The surface this binder covers is made of helices, strands and loops, with arginines and lysines scattered among hydrophobic side chains. It belongs to an HTH hxlR-type domain-containing protein from the Patescibacteria group.

The target sequence, possibly one domain of that protein, is: MLRTGSQRKKLCPECPVARVADLFGDPCTLLIMRDLLTRPRRFRDMEDSLGGMSPRTLTNKLKNLEKEDLVTRKHFKKPVRFHYELTPKGAAFQKVVDAMRGYGKRYL

Our starting minibinder has 80 residues: GIHEPGFSLEARIFASMFLDRFLEEAEAIRRRAGSRAEFLRETRRLADAFLASVRREDPEAYEVFRSYVEEFERQEAEAQ

This is the structural model for those sequences.
Amino acid sequence: MLRTGSQRKKLCPECPVARVADLFGDPCTLLIMRDLLTRPRRFRDMEDSLGGMSPRTLTNKLKNLEKEDLVTRKHFKKPVRFHYELTPKGAAFQKVVDAMRGYGKRYL
Amino acid sequence: GIHEPGFSLEARIFASMFLDRFLEEAEAIRRRAGSRAEFLRETRRLADAFLASVRREDPEAYEVFRSYVEEFERQEAEAQ
Repeated sequence: MLRTGSQRKKLCPECPVARVADLFGDPCTLLIMRDLLTRPRRFRDMEDSLGGMSPRTLTNKLKNLEKEDLVTRKHFKKPVRFHYELTPKGAAFQKVVDAMRGYGKRYL
Repeated sequence: GIHEPGFSLEARIFASMFLDRFLEEAEAIRRRAGSRAEFLRETRRLADAFLASVRREDPEAYEVFRSYVEEFERQEAEAQ
């Protein structure tokens, strides 16, 4: 049973694991972080990798990640285009994804 | 330009999605066009179709996307 975002924040203000879950507690956000930890990605790259997620949903996830200072849009001039990459705060999530990968390989 | 400070972050991100799709199709046109003139004509047609589609789906994203298309066309004109 999932709590609302507001309820999650209120219930566990002093629990670091809960705060991480509040930011990354859905499969799509975790996979976006996984992808961006390997290299910067276009919107299209993440759309392809995440299969089944609507463009509007992916847009909302990226918007929230930018608002939380985890992801930034990098502008490229020729041709005009944008990639998404991790901020230093977002990149610090690397060890968490590594542990998840290790757990998945061993037990799932 | 490409900076649209009066538009929501959501619209800018969504417009970027359309830009990715537009650029993919424009590159396909580049590979098959027999001349620069043909390339410019076909990408104008492509741009018009994308602009109409984005306008129907999301008017705020349309304004942002339009600025991206304008910059693309400016860059292609400068390339010769």

Every structure and binding outcome here is computed rather than measured. The binder's first helix supplies most of the interface, with help from its loops and third helix. Each variant mutates the best binder so far, which we call the template.

Does I2L make this a better or a worse binder? Neither; predicted binding stays comparable. Leucine in this binder loop rests against the target's His75 and Val80, just as isoleucine does, so the position seems indifferent to where the side chain branches. We keep the starting template.

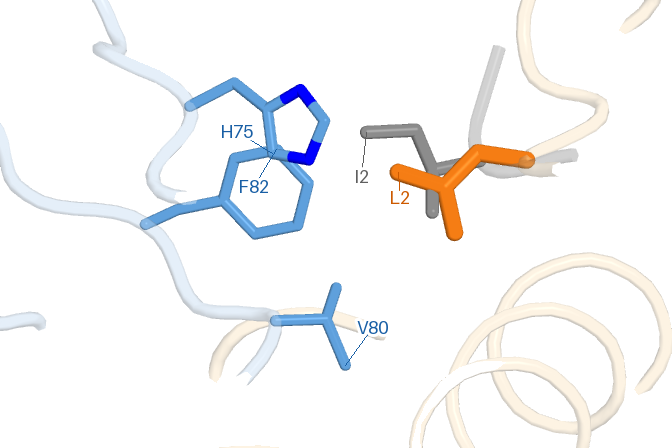
I2L beside target His75, Val80 and Phe82, with the old side chain gray, the new one orange and target residues blue. Each close-up shows one of several predicted models, with close polar atoms joined by dashes; only those that persist from model to model count as bonds in the text.

Would S16D disrupt binding? No, it enhances predicted binding. Serine, on the first helix, simply lies against target Phe82. Aspartate keeps that contact while adding a salt bridge to the target's Arg73 and a hydrogen bond to its Tyr84. Giving both a polar partner probably explains the gain, and S16D enters the template.

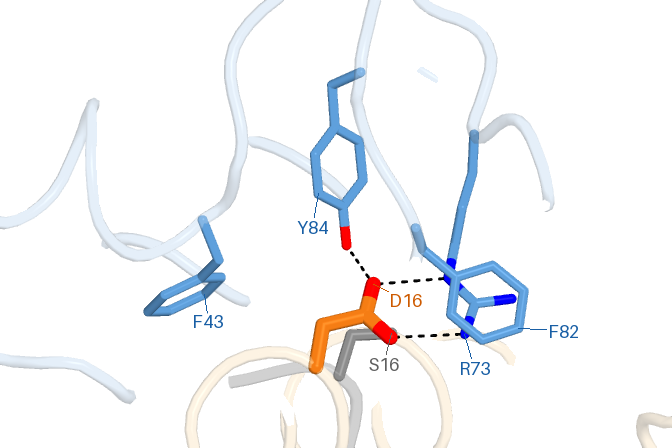
S16D among target Phe43, Arg73, Phe82 and Tyr84.

Weaker or stronger: the binder with L9N+F14E? Far weaker, by prediction. On the first helix, Leu9 lies along target Lys63 and Glu66, whereas asparagine only grazes Lys63. Binder Phe14 covers target Pro55, Arg56 and Thr59, but glutamate retains only Thr59. Lost hydrophobic packing is a likely cause, though this pair cannot apportion the blame.

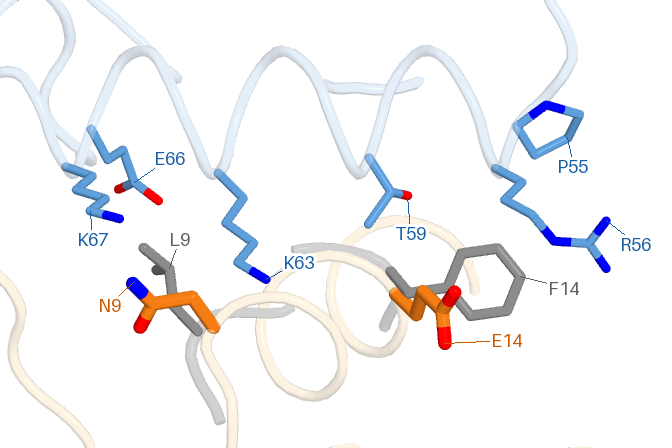
L9N+F14E with target Pro55, Arg56, Thr59, Lys63 and Glu66.

How would you judge E10R+F14M, better or worse? The modelled binder is worse. In the template, Glu10 forms salt bridges with target Arg56 and Lys63; arginine forfeits them and brings a like charge. Methionine at binder position 14 reaches target Thr59 but misses Pro55 and Arg56. Either change could matter, and neither is kept.

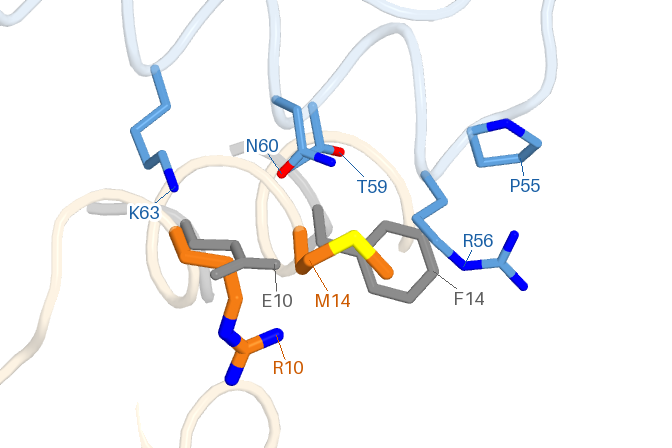
E10R+F14M near target Pro55, Arg56, Thr59 and Lys63.

Would L23Y+E24Y disrupt binding? Yes, predicted binding suffers. Further along the first helix, Tyr23 keeps leucine's contacts with target Pro79 and Arg81 and adds a hydrogen bond to the Val80 backbone. Binder Tyr24 still leans on target Arg44 but cannot form glutamate's salt bridge. That loss may outweigh the added contacts, although the mutations are not tested separately.

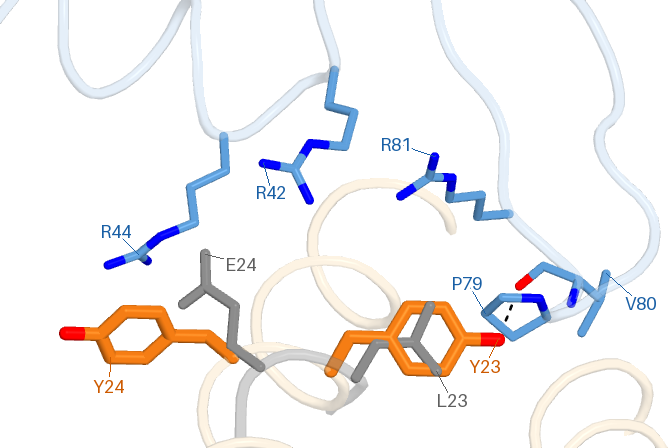
L23Y+E24Y alongside target Arg42, Arg44, Pro79, Val80 and Arg81.

Is the binder weaker or stronger with L9D+D20E? It is predicted to be much weaker. The template's Leu9 contacts target Lys63 and Glu66, while its Asp20 hydrogen-bonds to the backbone of target Phe43 and Arg44. The variant cannot be placed reliably, so its contacts are unknown. Charging a hydrophobic contact or lengthening a closely fitted carboxylate might each do harm.

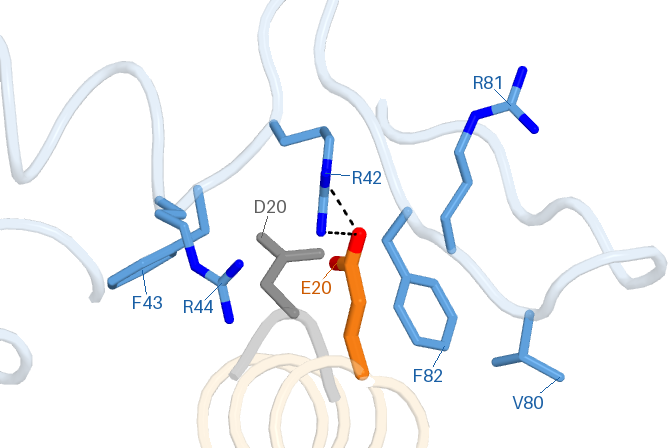
The D20E mutation with target Arg42, Phe43, Arg44 and Phe82.

Does M17G give us a better or a worse binder? A better one, as computed. Methionine in the middle of the first helix touches target Phe43 and Pro55, while glycine hardly reaches Phe43. The contacts do not explain the gain; perhaps removing bulk lets the helix settle more comfortably. M17G joins S16D in the template.

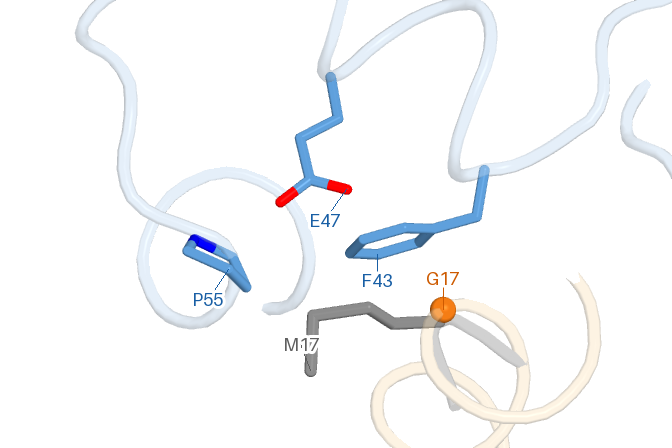
M17G facing target Phe43, Glu47 and Pro55.

Would D16K disrupt binding? Yes, severely, according to the prediction. Binder Asp16 pairs with target Arg73 and hydrogen-bonds to Tyr84, but with lysine no dependable bound arrangement emerges. A longer, positive side chain beside that arginine plausibly replaces attraction with repulsion, which fits the earlier benefit of aspartate.

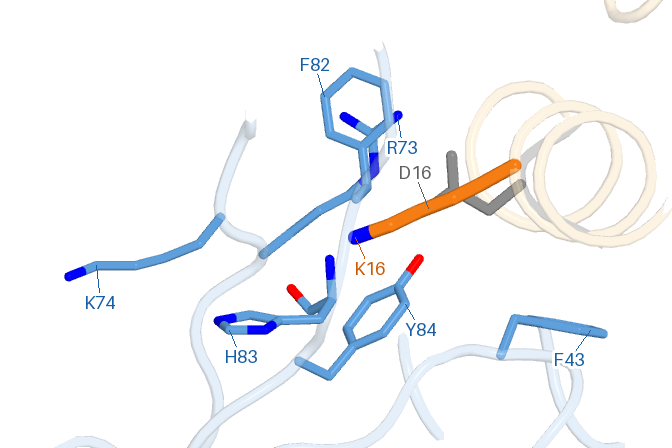
D16K laid onto the template's pose, near target Phe43, Arg73, Phe82 and Tyr84.

Weaker or stronger with I13L? Far weaker in the model. Ile13, on the first helix, nestles among target Phe43, Thr59, Leu62, Lys63 and Tyr84. Leucine loses touch with Phe43 and Thr59. Since the two side chains share their size and hydrophobic character, this pocket appears to select for shape.

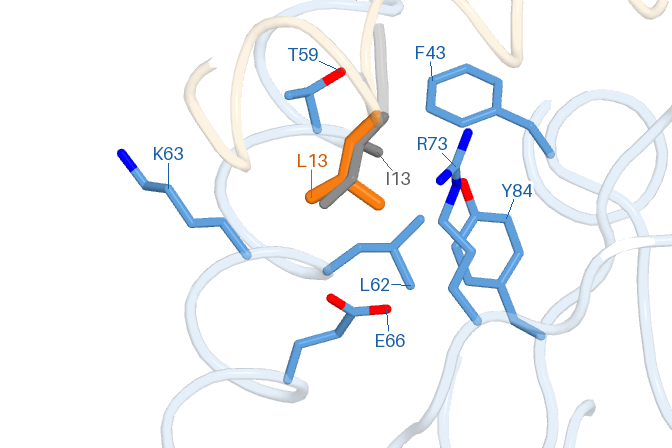
I13L among target Phe43, Thr59, Leu62, Lys63 and Tyr84.

Do you expect a better or a worse binder from R12I+G17M? The prediction is much worse. Isoleucine at position 12 of the first helix replaces a like-charge encounter with target Arg73 by packing against it. Binder Met17 returns to target Phe43 and Pro55. Undoing the glycine gain probably contributes, but the effect of R12I alone remains unknown.

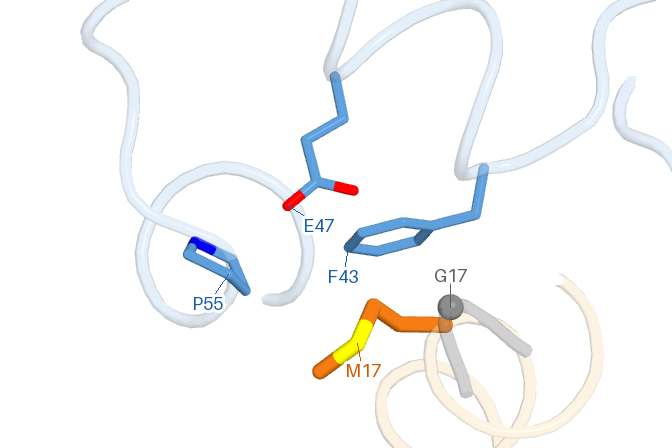
The G17M mutation beside target Phe43, Glu47 and Pro55.

Would F14E on its own disrupt binding? Yes, computed binding falls sharply. Without the aromatic ring, contacts with target Pro55 and Arg56 vanish, leaving Thr59, and binder Glu10 loses its salt bridge to Arg56. Even next to an arginine, this site seems to need a broad nonpolar face more than a negative charge.

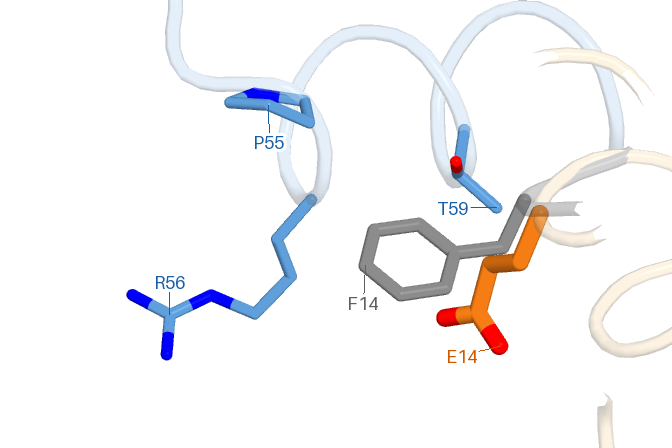
F14E against target Pro55, Arg56 and Thr59.

Is binding weaker or stronger with G17L? Weaker, the model says. Leucine reaches target Phe43 and Pro55, much as methionine does, where glycine makes almost no contact. Both larger residues fare worse than glycine, suggesting that filling this space costs more than it returns.

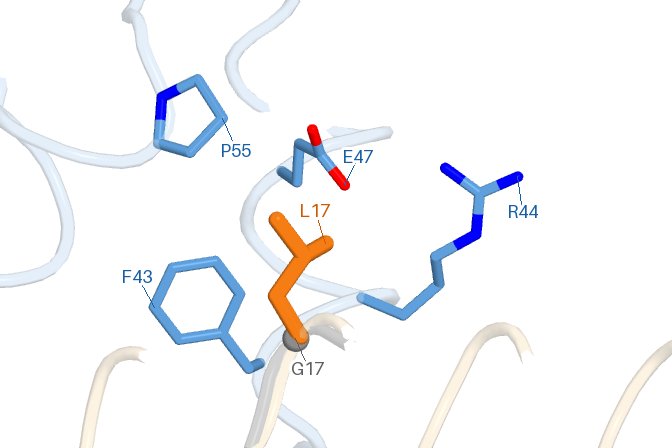
G17L near target Phe43, Arg44, Glu47 and Pro55.

Does I13Y turn the template into a better or a worse binder? A far worse one, by prediction. Tyrosine gains contact with target Arg73 and a hydrogen bond to Glu66, but gives up isoleucine's contact with Phe43. The binder's Leu9 and Phe14 also lose some packing, so the large ring may be unsettling its neighbors.

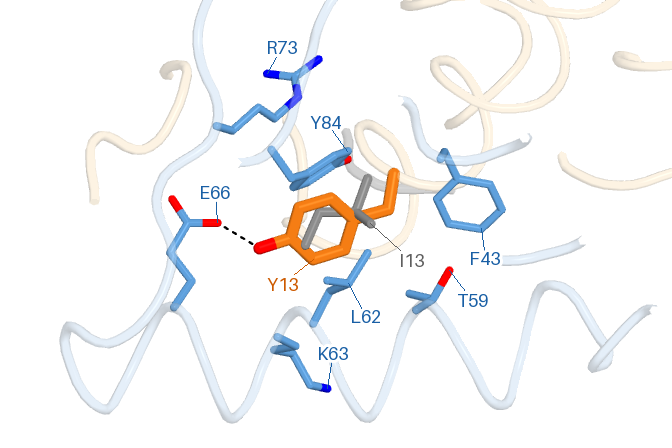
I13Y with target Phe43, Thr59, Leu62, Glu66 and Arg73.

Would D58L disrupt binding? Yes, it is expected to weaken. Asp58 reaches from a binder loop to form a salt bridge with target Arg56, which leucine merely brushes. Binder Glu10 also loses its bridge to target Lys63. Charge pairing outside the first helix apparently matters too.

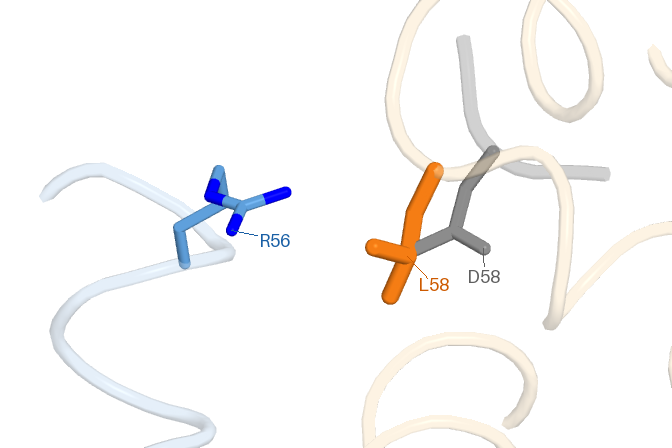
D58L next to target Arg56.

Weaker or stronger: the binder with I13V? Weaker, as modelled. Valine preserves isoleucine's contacts with target Phe43, Thr59, Leu62 and Tyr84 but falls short of Lys63. Sharing isoleucine's branching near the backbone, and still reaching Phe43, may explain why it costs less than leucine or tyrosine. Isoleucine stays.

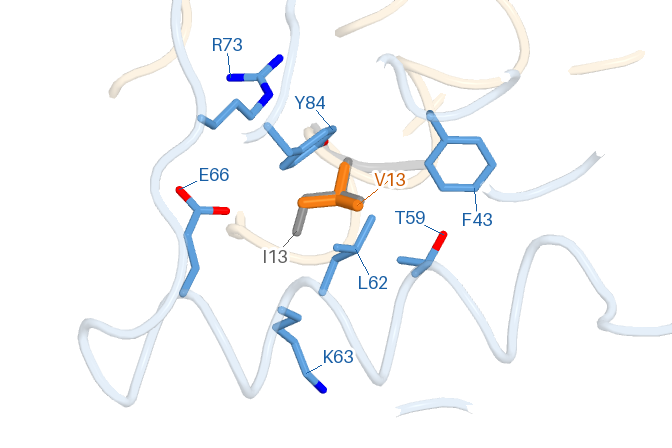
I13V surrounded by target Phe43, Thr59, Leu62, Lys63 and Tyr84.

Is the binder better or worse with L23N+E24D? Better, in the prediction. Asn23 gives up leucine's contact with target Arg81, keeps Pro79 and hydrogen-bonds to the Val80 backbone. Binder Asp24 bridges both target Arg42 and Arg44, where glutamate pairs only with Arg44. Short polar groups seem to suit this edge, though neither mutation can take sole credit. Both enter the template.

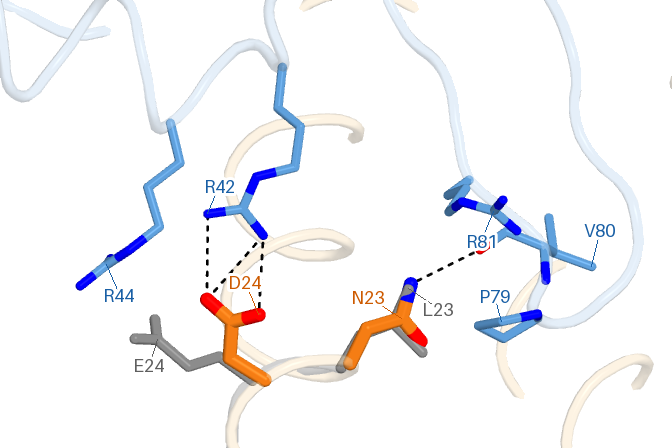
L23N+E24D beside target Arg42, Arg44, Pro79, Val80 and Arg81.

The best design overall carries S16D+M17G+L23N+D24 in place of Glu24, and it is predicted to bind far better than the start, with a confidently modelled interface.

Its sequence is: GIHEPGFSLEARIFADGFLDRFNDEAEAIRRRAGSRAEFLRETRRLADAFLASVRREDPEAYEVFRSYVEEFERQEAEAQ

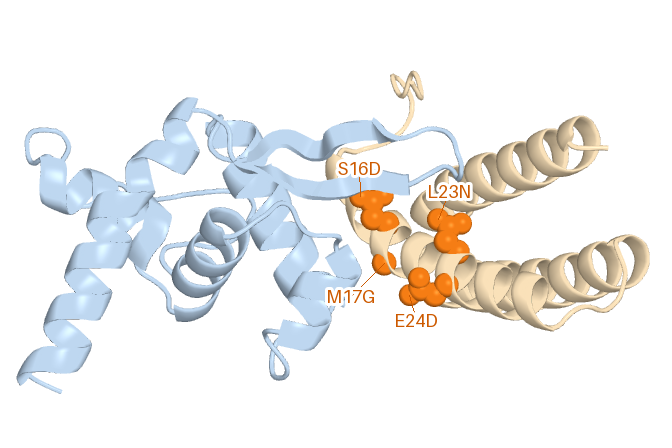
The whole final complex, with the target pale blue, the binder pale orange and side chains that differ from the start as orange spheres.

So what does this target want from a binder? The predictions favor a precisely shaped hydrophobic center: binder Ile13 in the pocket around target Phe43 and Leu62, and binder Phe14 across target Pro55, Arg56 and Thr59. Around it they favor well-placed acids, with Asp16 meeting target Arg73 and Tyr84, and Asp58 meeting target Arg56. Glycine is preferred at binder position 17, and the Asn23 and Asp24 pair suits the target's Val80 backbone, Arg42 and Arg44. The binder's Leu9, Glu10 and Asp20 look worth keeping, although each is changed only alongside another mutation.

The same predictions argue against reshaping position 13, putting glutamate at 14 or lysine at 16, adding bulk at 17, placing tyrosines at both 23 and 24, and trading the acid at 58 for leucine. They reward the right shape and charge at each site more than extra contact alone.